The target is the sulfur carrier subunit of molybdopterin synthase from Gammaproteobacteria, a small protein that delivers sulfur during molybdenum cofactor biosynthesis.

Target sequence: MMLQIHYFASVREAVGRDREQIELPGDVATVADLVRHLRTVDAGFERMIGEQEQVLVAVNQAVAGDEGAVADGDEVAFFPPMSGG

The starting design is a 93-residue minibinder: QIRKSGGKIDLLPNDPDPKTGGPIYYIAEIDESDVDKFSPEQREAFEDAIDFVENAKPSDYKRGERVFKRFREVSKNNPGVPVNVLIARPPPQ

Predicted starting complex, target first:
Amino acid sequence: MMLQIHYFASVREAVGRDREQIELPGDVATVADLVRHLRTVDAGFERMIGEQEQVLVAVNQAVAGDEGAVADGDEVAFFPPMSGG
Amino acid sequence: QIRKSGGKIDLLPNDPDPKTGGPIYYIAEIDESDVDKFSPEQREAFEDAIDFVENAKPSDYKRGERVFKRFREVSKNNPGVPVNVLIARPPPQ
């Protein structure tokens, strides 16, 4: 499975990059699976989640929850909530 | 809101009103060193996005979507000066 991932604003700062194309294990199917994978392979991403920073996810321009599907060729964005600054 | 961090400029609208059933998120990320290299179409779209972020109500989703979509589209026509644009809608309910 290949995804295009974009990291915005504070998430970009946490992971140290603004985008990447990533190959995923075939058992990744949901946003929750993707997040778990990224926590395993990216120390900045893991630290951000472990510090309980809120991160929103969009799949193909639609905000998605943990159960949201991800599929080959999808575009995924990680971004912070804009409320309250 | 216009943020500068790590050589990037982020255009982010102020918070939308949560009482209206959830926000549409618009974010544009520009490499600060690329601002001088914008095509005329990109510069016009960039200025429109700045005006929206500074002056429009965040709940003006029709204008927000139009402005950020245009910035994304004109930037695809100038791939040597990319602009990363997110338009993310709330879930269907």
């Amino acid at each position: 499975m290949m995804l295009q991932i974009h990291y915005f604003a504070s998430v970009r700062e946490a992971v140290g990059r603004d985008r990447e194309q990533i190959e995923l294990p075939g058992d990744v199917a949901t946003v929750a699976d993707l997040v778990r994978h990224l926590r395993t392979v990216d120390a900045g991403f893991e630290r951000m989640i472990g510090e309980q920073e809120q991160v929103l996810v969009a799949v193909n321009q639609a905000v998605a929850g943990d159960e949201g599907a991800v599929a080959d060729g999808d575009e995924v964005a990680f971004f912070p909530p804009m409320s309250g600054g | 809101q216009i943020r500068k961090s790590g050589g990037k400029i982020d255009l982010l609208p102020n918070d939308p009103d949560p009482k209206t059933g959830g926000p549409i998120y618009y974010i544009a990320e520009i490499d600060e060193s690329d601002v001088d290299k914008f095509s005329p179409e990109q510069r016009e779209a960039f200025e429109d996005a700045i005006d929206f972020v500074e002056n429009a109500k965040p709940s003006d989703y029709k204008r927000g979507e139009r402005v950020f979509k245009r910035f994304r589209e004109v930037s695809k026509n100038n791939p040597g000066v990319p602009v990363n644009v997110l338009i993310a809608r709330p879930p269907p309910q």

The site on the target includes a hydrophobic patch of strand residues, among them F8, L56, A58, A77 and F79. Around it lie a loop carrying Q61 and V63, a charged area formed by R12, E13 and D18, and the C-terminal tail from M82 to G85. The starting binder covers the patch with Y25, I27 and L86, and meets the charged area with S5, K8, D10 and E29.

All structures and changes in binding described here come from computational prediction, with nothing measured at the bench. Each variant is made from the incumbent, the best design up to that point.

S5A+I87R reduces predicted binding. In the starting design, binder S5 on strand 1 hydrogen bonds to target E13, while I87 on strand 5 only grazes target Q61. Alanine lacks the hydroxyl for that bond, and arginine brings a charge into a largely hydrophobic strand. Either could be responsible, but the variant cannot be placed reliably on the target, so its contacts are unknown.

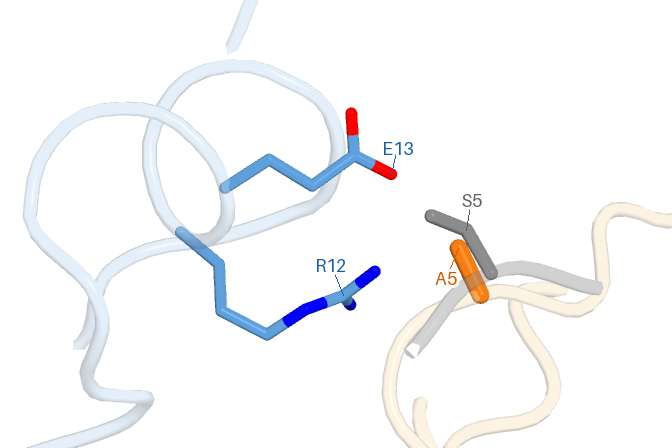
S5A near target R12 and E13, with the old side chain in gray, the new one in orange and target residues in blue. Throughout, dashed lines are the polar contacts of just the one model drawn; only those that persist from model to model count as bonds in the text.

With R3Y, predicted binding is essentially unchanged. The arginine on binder strand 1 makes only glancing contact with target A9, S10 and E13, whereas the tyrosine rests against A9 and hydrogen bonds to E13. Binder S5 also settles against E13, and binder D10 bonds to the backbone of A9. These added contacts bring no clear benefit, and the starting design remains the incumbent.

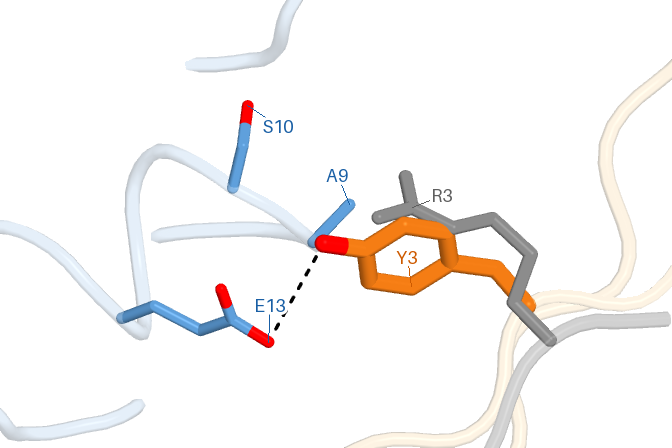
R3Y beside target A9, S10 and E13.

L86P+R89P sharply reduces predicted binding. Binder L86 on strand 5 lies against target F8, A77 and F79, and R89, just past the end of that strand, pairs its backbone with target Q61 and V63. Proline has no amide hydrogen to donate and fits poorly in strands, so these mutations plausibly disrupt both the strand and its pairing. No dependable model of the complex emerges to separate their effects.

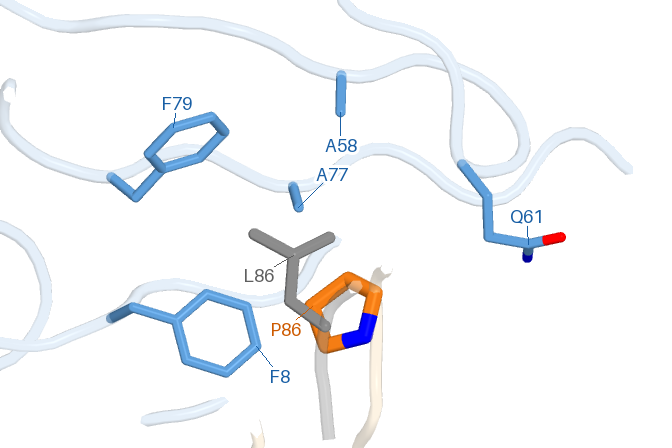
L86P with target F8, A58, Q61, A77 and F79.

I27W+R89M leaves predicted binding about where it was. On binder strand 4, tryptophan keeps the isoleucine's contacts with target F8 and F79 and trades M82 for A9 and P80. Methionine at 89 retains the backbone bonds to target Q61 and V63, which evidently do not require arginine. Elsewhere, binder N84 gains hydrogen bonds to the target backbone, while binder S5 loses its bond to E13 and D10 its salt bridge to R12. Gains and losses may cancel, and neither mutation is kept.

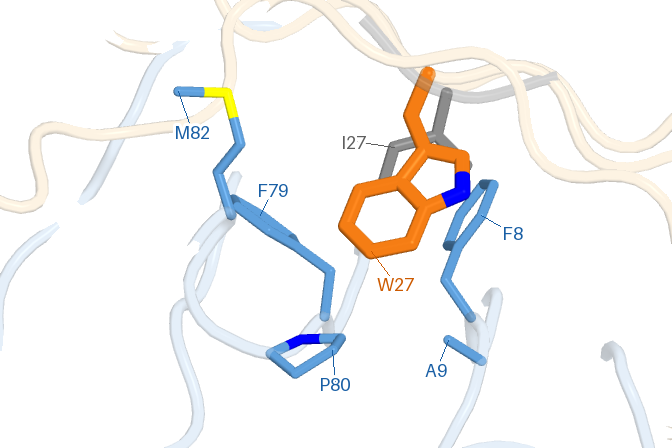
I27W among target F8, A9, F79, P80 and M82.

Predicted binding is reduced by I27V+A88W. Binder I27 contacts target F8, F79 and M82, and A88 on strand 5 sits just within reach of target A58, Q61, V63 and F79. Valine shortens one side chain, while tryptophan adds a large ring where there may be little room. The variant's placement is too uncertain to show whether lost packing or crowding is at fault.

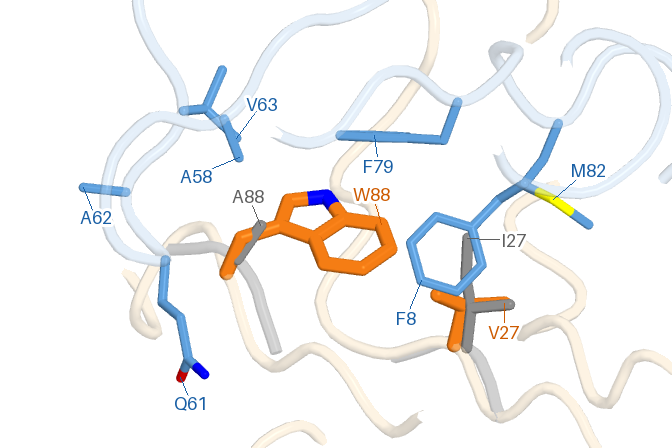
I27V+A88W with surrounding target residues, including F8, A58, Q61, V63 and F79.

D15L improves predicted binding. The aspartate on binder strand 3 touches target S83 and hydrogen bonds to the backbone of G84, but the leucine has no consistent contact with the target. Instead, binder N14 gains a bond to the backbone of target M82, and binder A88 comes to rest on F79. The benefit therefore seems indirect, perhaps because the binder seats differently without a carboxylate beside the tail. This variant becomes the incumbent.

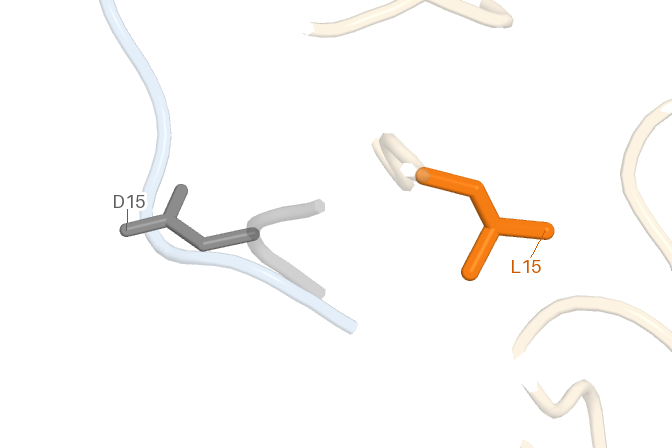
D15L, with the old binder superimposed on the new pose and no target residue near enough to draw.

A88Y reduces predicted binding relative to the new incumbent. Where the alanine meets only target F79, the tyrosine also reaches A58, Q61 and A77, and binder S5 gains bonds to target R12. However, binder L86 comes off F79, and binder R3 loses the salt bridge it makes to target E13 in the incumbent. A likely reading is that the ring wins its own contacts by displacing more useful ones.

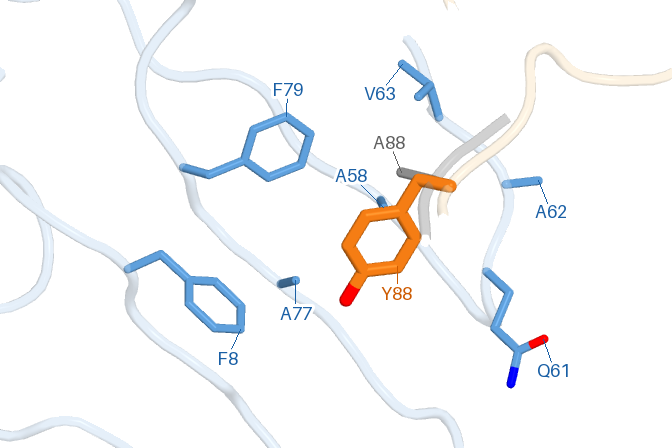
A88Y and nearby target residues, including A58, Q61, A77 and F79.

For L12F+V85R, predicted binding is also reduced. Binder loop position 12 touches target A9 and M82 with either side chain, and position 85 on strand 5 has no lasting target contact before or after. The contacts do not explain the loss. Because strand side chains alternate direction, R85 may point a charge toward the binder's own interior, but this is conjecture.

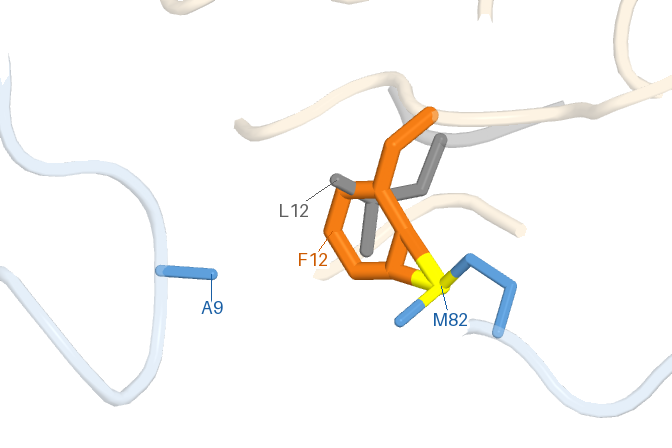
L12F next to target A9 and M82.

Q1E makes no appreciable difference to predicted binding. The binder's N-terminal glutamine hydrogen bonds to target S83, while glutamate only brushes M82 and S83. The bond from binder N14 to M82 and the salt bridge from binder R3 to E13 also disappear, although R3 is relieved of its closeness to the like-charged target R12. The bond to S83 appears dispensable, and the incumbent stands.

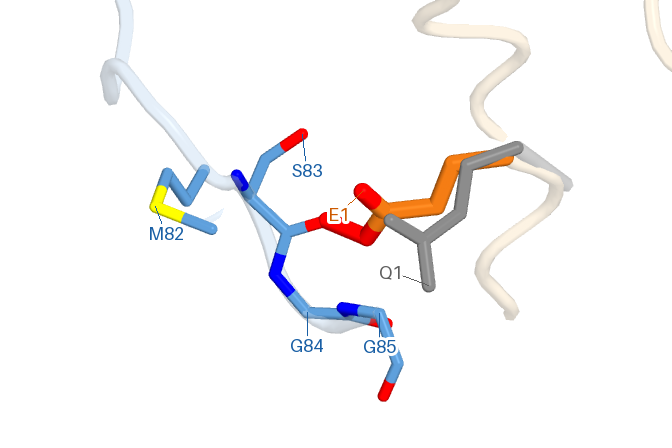
Q1E beside target M82, S83, G84 and G85.

Predicted binding is improved with Q1A+G6D. Alanine at binder position 1 gives up the bond to target S83, lies against M82 and forms a backbone hydrogen bond with G85. At loop position 6, where glycine has no regular partner, aspartate forms a salt bridge with target R12 and touches E13 despite their shared charge. The salt bridge is an attractive explanation, though this variant alone cannot divide the credit. Both mutations join D15L in the incumbent.

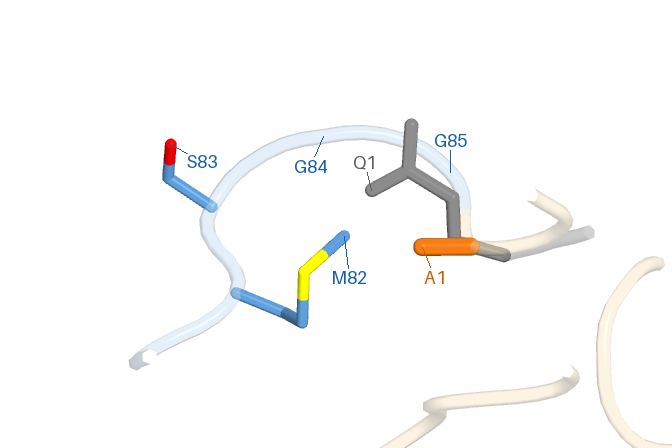
Q1A alongside the target tail from M82 to G85.

Y25F+I27V reduces predicted binding. On binder strand 4, phenylalanine preserves the tyrosine's contacts with target L56, V63 and F79, but valine holds only F8 and no longer reaches F79. Binder L86 picks up target A77, and binder A1 loses M82. Thinner coverage of F79 is a plausible cause, consistent with the earlier variant containing I27V, although loss of the tyrosine hydroxyl may also matter.

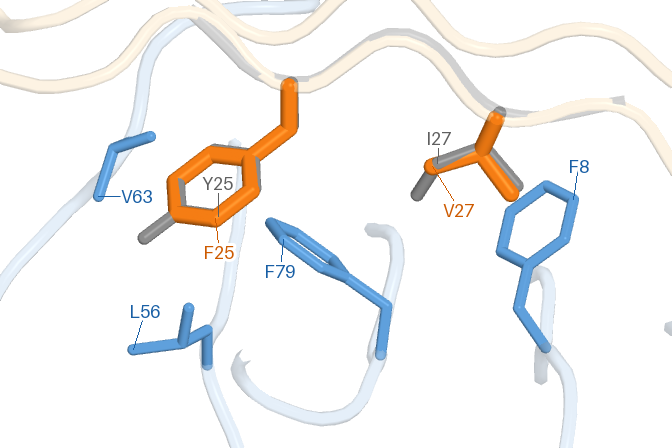
Y25F+I27V against target F8, L56, V63 and F79.

K8H+P23R gives improved predicted binding. Histidine on binder strand 2 stays against target R12 but lacks the lysine's salt bridge to D18. Arginine on strand 4 just skims target V63, where proline has no stable contact. The contacts offer no obvious gain. A mostly neutral histidine may be a better neighbor for R12, or removing proline may regularize the strand. Both mutations are carried forward.

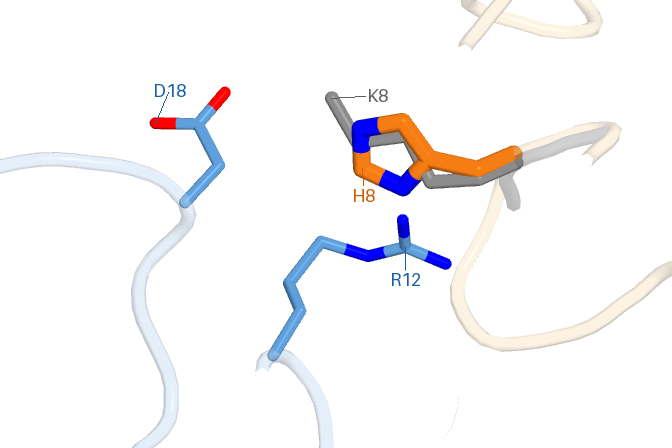
K8H with target R12 and D18.

With R3L+D6Y, predicted binding is reduced. In the incumbent, binder R3 lies on target A9 and S10 and pairs with E13, while binder D6 pairs with target R12. Leucine contacts M82 instead, and tyrosine merely leans on E13. Both salt bridges vanish, along with the hydrogen bond from binder S5 to E13, suggesting that nonpolar contact is a poor substitute for complementary charge here.

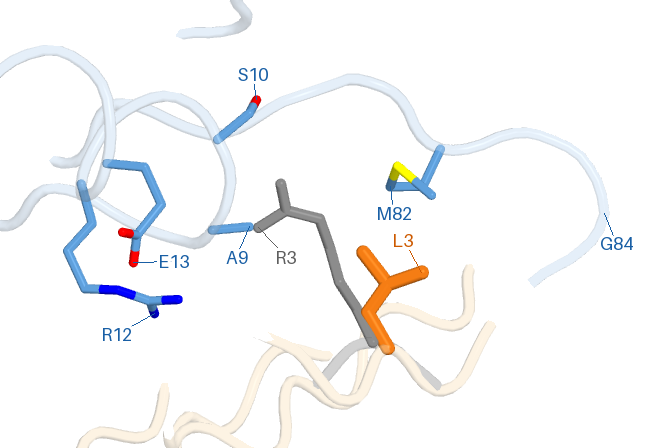
R3L amid target residues including A9, S10, R12, E13 and M82.

A88Q greatly reduces predicted binding. The binder's alanine sits against target F79, and with glutamine there is no trustworthy bound arrangement to inspect. A longer, polar side chain probably crowds this spot and buries an amide without suitable partners. Together with the tyrosine and tryptophan variants, this points to a preference for something small and nonpolar.

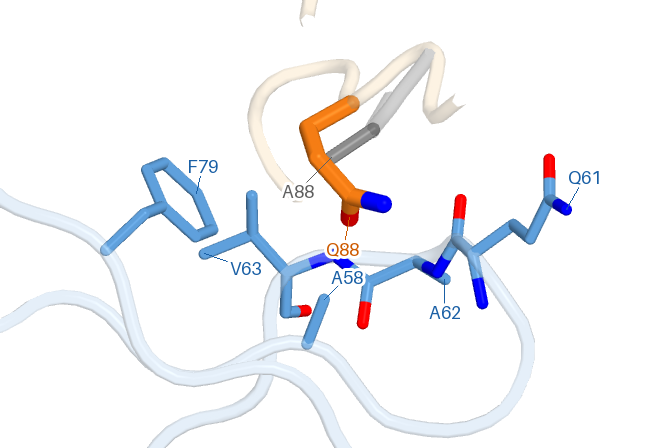
A88Q facing target A58, Q61, A62, V63 and F79.

A1Q+R89N also brings a large reduction in predicted binding. Glutamine at binder position 1 exchanges the backbone bond to target G85 for contact with M82. Asparagine at 89 keeps the backbone pairing with target Q61 and V63, and binder P91 gains contact with V63. These modest changes do not account for so large a loss.

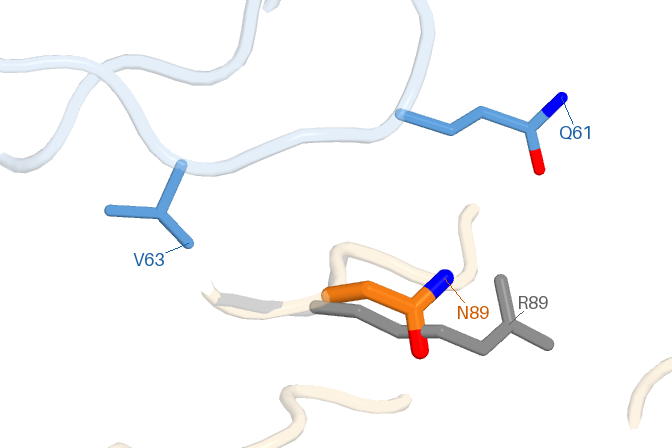
R89N beside target Q61 and V63.

A1Q alone leaves predicted binding roughly unchanged and is not adopted. It makes the same exchange of target G85 for M82, which implicates R89N in the preceding loss, alone or in combination. Asparagine may support an extended backbone less well than arginine or methionine. The tolerance at position 1 also suggests that G6D supplies most of the gain from Q1A+G6D.

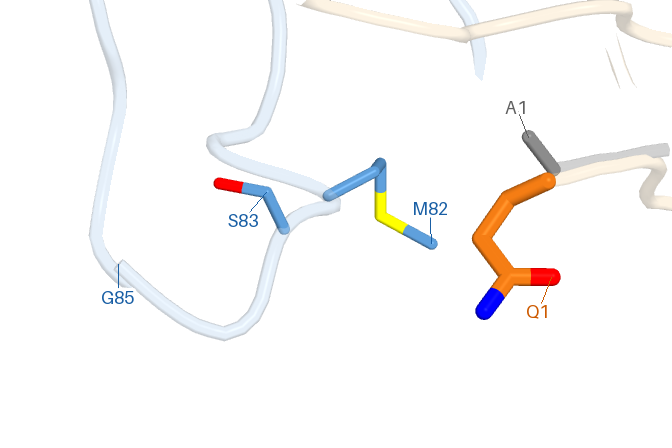
A1Q near target M82, S83 and G85.

The best design overall is Q1A+G6D+K8H+D15L+P23R. Its predicted binding is greatly improved over the start, and its modelled interface is moderately confident.

Final sequence: AIRKSDGHIDLLPNLPDPKTGGRIYYIAEIDESDVDKFSPEQREAFEDAIDFVENAKPSDYKRGERVFKRFREVSKNNPGVPVNVLIARPPPQ

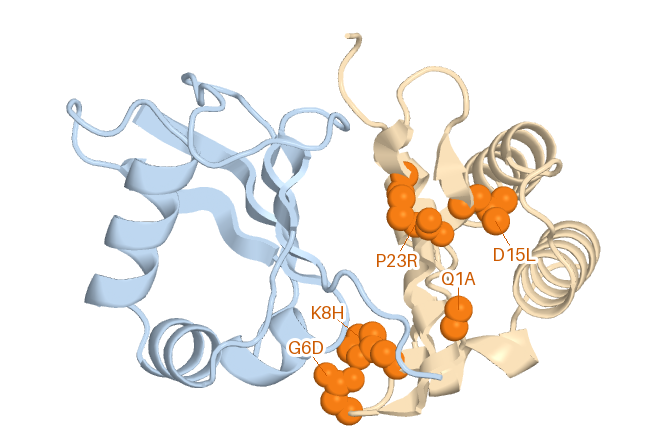
The whole final complex, with the target in pale blue, the binder in pale orange and side chains that differ from the start as orange spheres.

The predictions favor a binder that fits closely over target F8 and F79. Here that means an aromatic residue at binder position 25, a hydrophobic side chain at least as large as isoleucine at 27, leucine at 86 and a small alanine at 88. Beside this patch, the backbone at 89 pairs with target Q61 and V63, with arginine or, apparently, methionine as a suitable side chain.

Around target R12 and E13, the favored pattern is complementary charge and hydrogen bonding: binder D6, D10 and E29 toward R12, H8 alongside it, and R3 and S5 toward E13. Individual hydrogen bonds to the target's tail seem to matter less, as position 1 tolerates several residues and leucine is preferred to aspartate at 15. The predictions argue most clearly against bulky or polar residues at 88 and asparagine at 89. On the weaker evidence of paired mutations, they also discourage proline at 86 or 89, arginine at 85 or 87, valine at 27, and removal of the polar partners of R12 and E13.